The binder covers a patch of a Dabb family protein from Balneolales where helical residues lie alongside β-strands, with hydrophobic side chains among polar and charged ones. The binder is an antibody Fv. All structures and outcomes here are model predictions, and none comes from an experiment.

Target sequence: MILHSVFFYLKKDAPENTAEEMQKDIKEKLSKIDSVKTIWAGPPEGIDRDVVDNDYTMSLHAQFEDLAALQRYQSDPLHVAFVEKYKPAFQEIRVFDTRIS

Starting Fv: VH: DVQLVESGGGLVQPGGSRKLSCAASGFTFSDYEMHWVRQAPEKGLEWVAYISKDGSKKYYADTVKGRFTISRDNPKNTLFLQMTSLRSEDTAMYYCARFESSGRSLIRGMDVWGAGTTVTVSS VL: DIQLTQSPASLAVSLGQRVTISCRASESLLSDFVDALQWYQQKPGQPPKLLIYADSNLESGVPARFSGSGSGTDFSLNIHPVEEDDIAMYFCQQTASPPATFGGGTKLEIK

Modelled complex:
């Protein structure tokens, strides 16, 4: 099983509600993709410690059965549409794929 | 200043050999993958070779495979391209370019290029 | 290898007009949440210069009259308004799948 974690760093000039719209679309649209077992989205908690990255704007965390399931998610029309809508706002993205039992 | 400077070009006969160098300065050379890209006169850009940060992985365009060898000396901040069995179609301006392939998904591509060095293979 | 087809091969426009250069990929350039497509400008006698990375991100120091758009396999570079300094060759590049390949280039001239 794979935990797929994505941290989005939005441009400063992104429309003000972009992060909120992304969170809503992750919960309502990406969650409907058949290969997604679980999916969560949220902003940084904001804990003020040196090792904590509070610079990302929105995160996505999804579980998949295996690599094939993750690949089906990434090619799904809902995922493609999400990227097309929001990529003008992306400054940086960090992705972590964790093997979980 | 971030800079790449190629050298070692010049005239060479068909079947000859030439070693190109690319000197890097102003950044941590070992943090970057490196590429050679060439451009024949009045032609487009052709990717030639790639080398990983530590030099352990190397890839070549089919047009040069078996004839060209990419290498790097990280302590000396230098990239190399050893060319052998040169043909007239290898005549080009040769650029070195740095490439960031960090864990960041927004890959910037080849953000720094050298000015190039010309290799002319006259028949 | 992913093939990139640029169109047109060349064009001439008047100052102040809008230019659109197309880049079409043989397969999707979408890598997770990133369309891995760059645009380069090459002025006569100079090396290529990065203009745009990940389809829509302007490199530092590049004028805002340059923009990138597209998704999947179809991408465009837009220049508006065209200025005399924009006389150059323009190349797209993909970094979705090794090796990093280039389009054939588009020559922009001013009438």

H: and L: mark the antibody's heavy and light chains, each numbered sequentially, and unprefixed residues belong to the target. At the start, CDR-L1 places L:F33 against V6, F8, L60, H79, F82 and V83, while CDR-H3 runs along Q91 to I93. Each variant is built on and compared with the baseline, the best design so far.

L:D32->E, in CDR-L1, is a far poorer predicted binder. The aspartate hydrogen bonds to H4 and Q74, whereas the glutamate variant has no reliable placement on the target. Since the charge is unchanged, the extra methylene may put the carboxylate out of register with those partners.

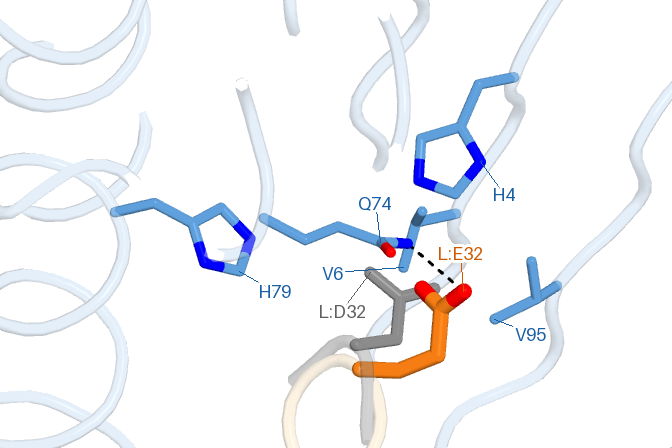
L:D32->E near H4, Q74 and H79, with the old side chain in gray, the new one in orange and target residues in blue. In every panel, a dashed line is a polar contact in that particular model; the discussion ignores those that don't recur across predictions.

L:D32->S + L:D55->E also gives a much poorer predicted binder, again without a dependable pose. Serine shortens the side chain that reaches H4 and Q74, and glutamate lengthens the CDR-L2 side chain that forms a salt bridge with K87. Either could be responsible.

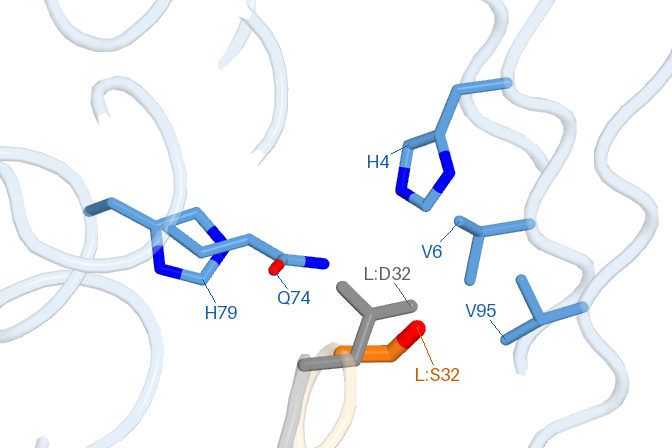
L:D32->S with H4, Q74 and H79 nearby.

With L:Y53->N, the Fv is a far poorer predicted binder. This framework tyrosine has no consistent contact with the target, so contacts do not explain why the pose becomes uncertain. Its ring may support the neighboring loops.

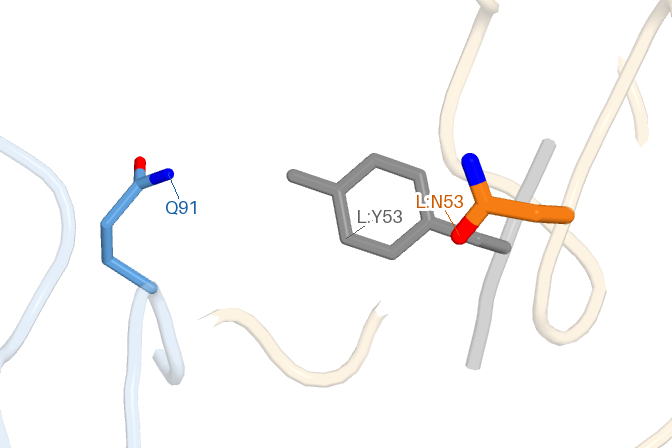
L:Y53->N alongside Q91.

L:D35->Y yields a better predicted binder. The CDR-L1 aspartate lies against K87 and forms a salt bridge with it. Tyrosine gives up that charge pair but rests on both K87 and E84 and hydrogen bonds to E84, while L:S71 loses its contact with E84. A ring with a polar tip plausibly suits these long side chains, which offer aliphatic stems as well as charged ends. This becomes the baseline.

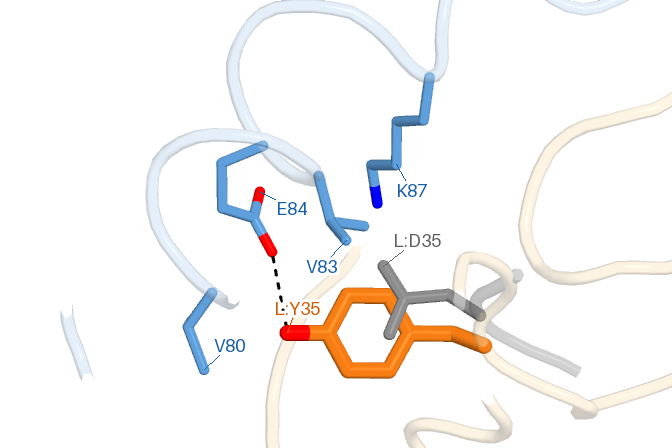
L:D35->Y next to V83, E84 and K87.

L:D55->Y is a much poorer predicted binder, and the model cannot settle on a pose. The mutation removes the remaining salt bridge to K87. That pairing may be needed, or the ring may not fit on this side of the lysine.

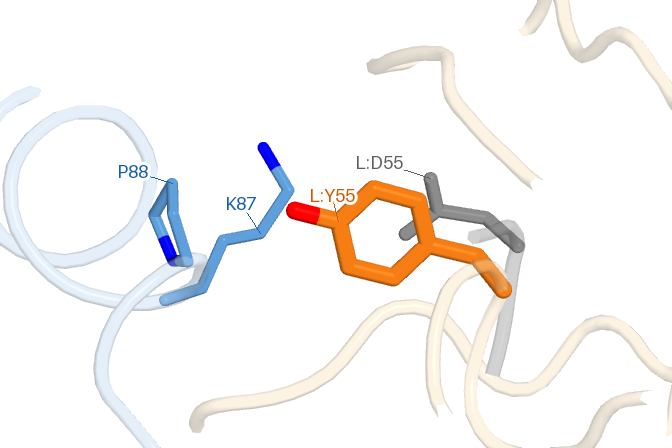
L:D55->Y beside K87 and P88.

A better predicted binder comes from L:F33->Y. The ring keeps its contacts with V6, F8, H79, F82 and V83, and the added hydroxyl hydrogen bonds to H4 and Y73. The likely benefit is that it satisfies polar groups in a mostly hydrophobic pocket without giving up packing. Elsewhere, H:L106 gains contact with F90, and L:D32 comes close to the similarly charged D97. The baseline now carries both new tyrosines.

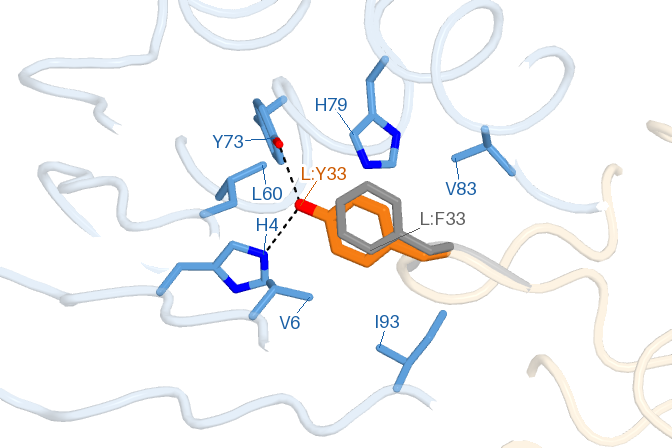
L:F33->Y among H4, V6, Y73, H79 and V83.

H:R104->F + L:Y33->F makes a far poorer predicted binder. In this baseline, the CDR-H3 arginine lies against R94, positive charge beside positive charge. Phenylalanine removes that pairing and touches E92 and R94, and H:S105 gains a backbone hydrogen bond to I93. However, the reversion at L:33 loses the bonds to H4 and Y73, and L:D32 lets go of Q74. The reversion probably contributes, given the previous result, but its share is unknown.

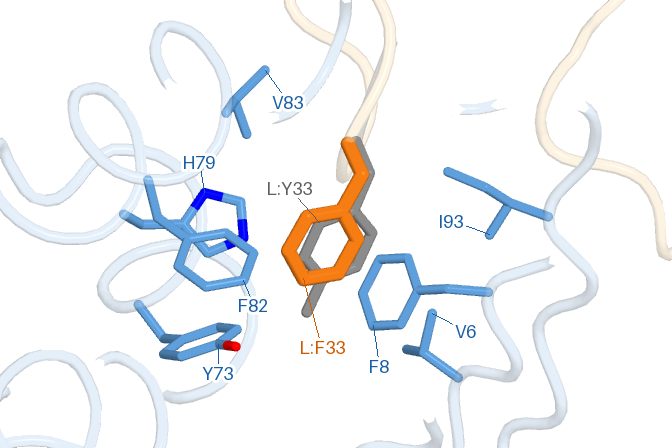
L:Y33->F surrounded by V6, F8, Y73, H79 and F82.

H:L106->Y + L:Y35->K is likewise a much poorer predicted binder, with no trustworthy pose. The leucine normally nestles against F90, Q91 and I93, where tyrosine may be too bulky. Lysine replaces the ring spanning E84 and K87 and could be repelled by K87. The two effects cannot be separated.

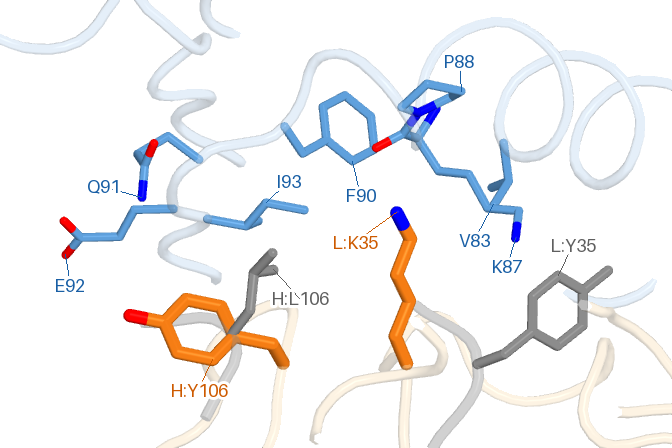
H:L106->Y + L:Y35->K laid onto the earlier design's pose, with K87, F90, Q91 and I93.

On its own, H:R104->W produces a poorer predicted binder. Tryptophan lies against R94 as arginine does, without the like charge, but adds no hydrogen bond, and H:L106 loses F90. Removing the charge is apparently not enough.

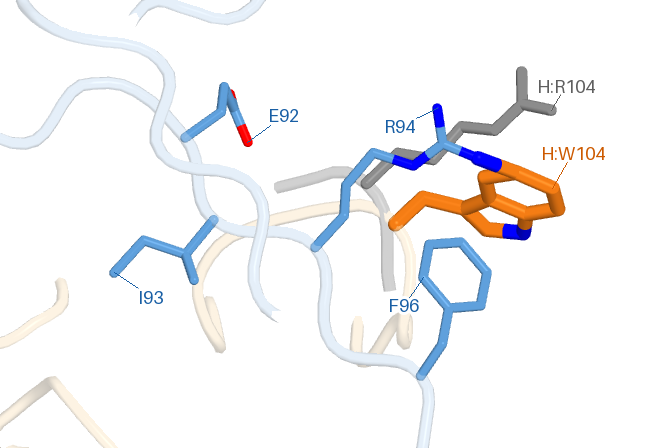
H:R104->W near E92, I93 and R94.

H:G109->T, in CDR-H3, is a poorer predicted binder too. Neither residue keeps contact with the target, though H:L106 again loses F90. A branched side chain in place of flexible glycine could alter the loop's shape.

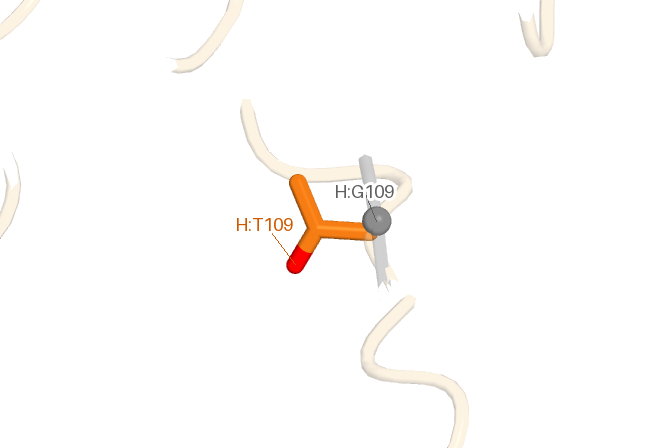
H:G109->T, with no target residue close enough to draw.

For L:D32->H + L:Y33->W, the result is a far poorer predicted binder. Histidine keeps a hydrogen bond to Q74 and also lies against it. Tryptophan reaches L60 and I93 but loses V83 and the bonds to H4 and Y73. Those lost bonds are a reasonable suspect, although neither mutation is tested alone.

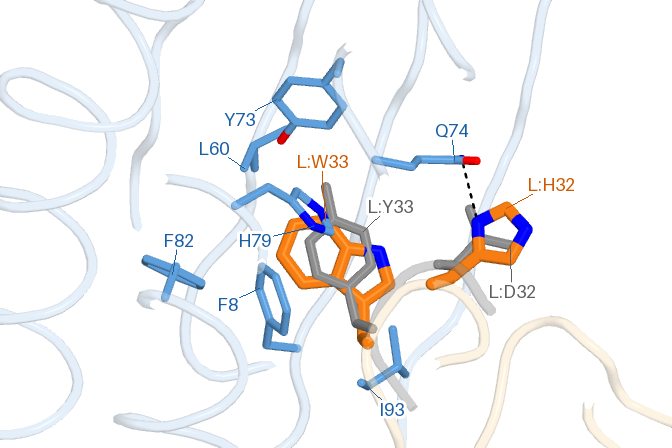
L:D32->H + L:Y33->W with F8, L60, Y73, Q74 and H79.

L:D32->Y is about as good a predicted binder as the baseline. It trades the Q74 hydrogen bond for packing on Q74 and V95, a backbone hydrogen bond to H79, and a hydrogen bond to D97 in place of the like-charge approach. H:L106 loses F90, and the gains and losses seem to cancel. This position can evidently accept a large neutral residue here, so size alone is unlikely to explain the glutamate result. Aspartate stays.

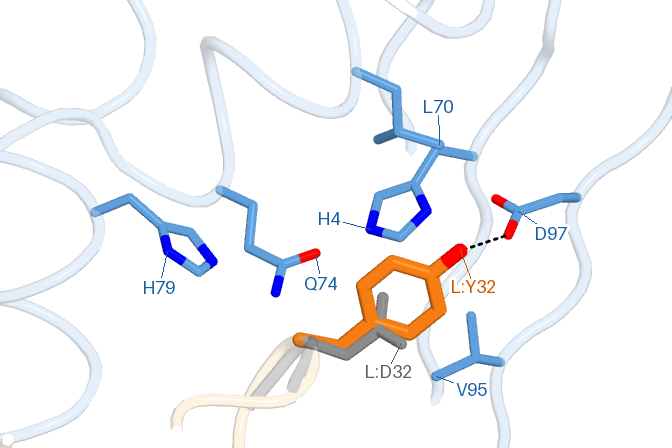
L:D32->Y near Q74, H79, V95 and D97.

H:D31->N leaves the Fv an essentially unchanged predicted binder and is not kept. This CDR-H1 position has no lasting target contact with either side chain. H:L106 loses F90 here as well, so that loss alone is a weak explanation for other outcomes.

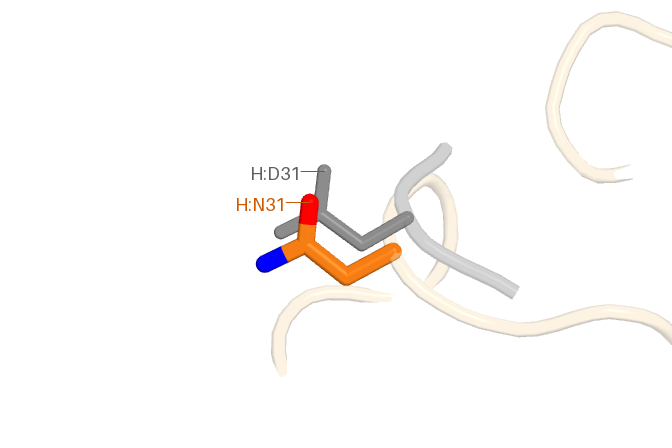
H:D31->N, with no target residue in drawing range.

H:R104->N + L:Y35->H is a much poorer predicted binder. Asparagine rests on R94 without hydrogen bonding. Histidine touches and hydrogen bonds to K87 but no longer reaches E84, which bonds to L:S71 instead. Losing the ring that spans both helix residues may be the cost, but the pair leaves that open.

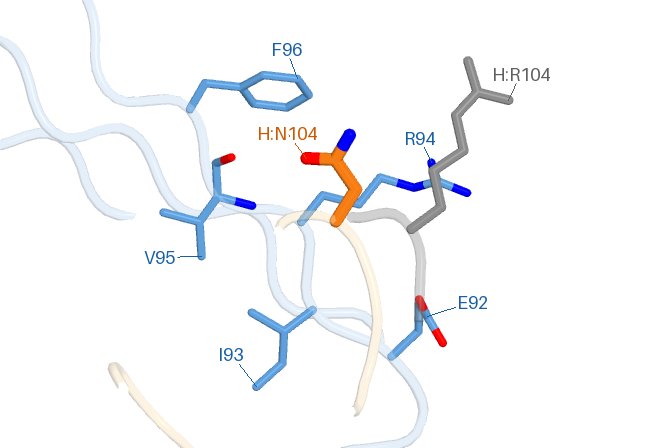
H:R104->N beside E92, I93 and R94.

L:L30->R results in a far poorer predicted binder. The CDR-L1 leucine sits on V83, while arginine leaves it to hydrogen bond with H79 and the backbone of Q74. Those polar contacts apparently do not repay the loss of hydrophobic cover on the helix.

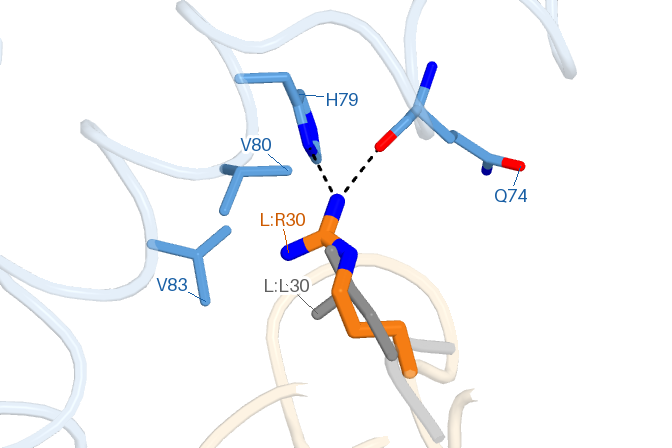
L:L30->R with Q74, H79, V80 and V83.

H:R104->N + H:G109->T is a better predicted binder and becomes the baseline. Where arginine lies against R94, asparagine now sits on E92 and hydrogen bonds to the I93 backbone, and H:S105 regains its backbone pairing with I93. Threonine still makes no regular target contact. Since H:G109->T alone is unfavorable, asparagine appears to help in this background. It lacks the I93 bond when tried with L:Y35->H, so threonine may help position the loop, but H:R104->N is never tested alone.

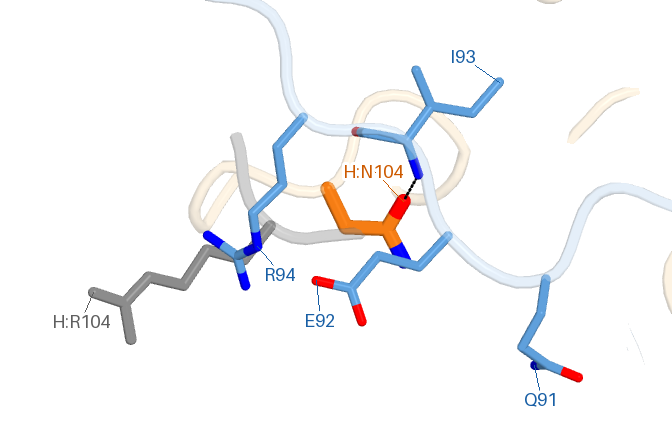
H:R104->N along Q91, E92, I93 and R94.

The best design overall carries L:F33->Y + L:D35->Y + H:R104->N + H:G109->T. It is a far better predicted binder than the start, with a confidently modelled interface.

Final Fv: VH: DVQLVESGGGLVQPGGSRKLSCAASGFTFSDYEMHWVRQAPEKGLEWVAYISKDGSKKYYADTVKGRFTISRDNPKNTLFLQMTSLRSEDTAMYYCARFESSGNSLIRTMDVWGAGTTVTVSS VL: DIQLTQSPASLAVSLGQRVTISCRASESLLSDYVYALQWYQQKPGQPPKLLIYADSNLESGVPARFSGSGSGTDFSLNIHPVEEDDIAMYFCQQTASPPATFGGGTKLEIK

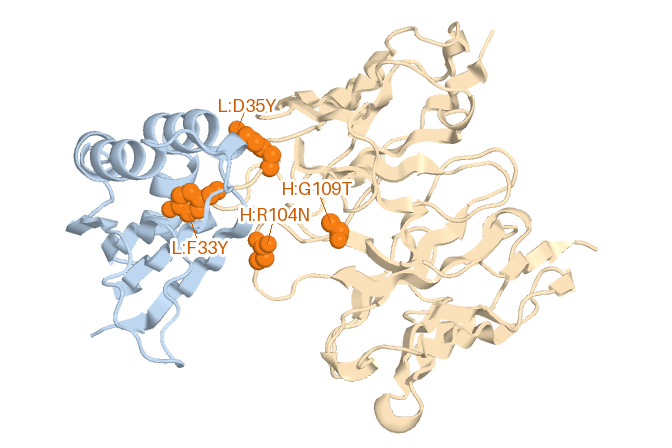
The final complex, with the target in pale blue, the binder in pale orange and side chains that differ from the start as orange spheres.

For this target, the predictions favor tyrosine at L:33, filling the pocket of V6, F8, H79, F82 and V83 while bonding to H4 and Y73. Along the helix, they favor leucine at L:30 over V80 and V83, tyrosine at L:35 across E84 and K87, and aspartate at L:55 paired with K87, which also bonds to the L:G70 backbone. L:32 takes aspartate or tyrosine beside Q74.

On the strand, they favor asparagine at H:104, together with threonine at H:109, so that H:N104 and H:S105 bond to the I93 backbone while H:L106 covers F90 to I93. The models argue against glutamate at L:32, arginine at L:30, tyrosine at L:55, tryptophan at H:104, threonine at H:109 by itself, and replacing the framework L:Y53 with asparagine.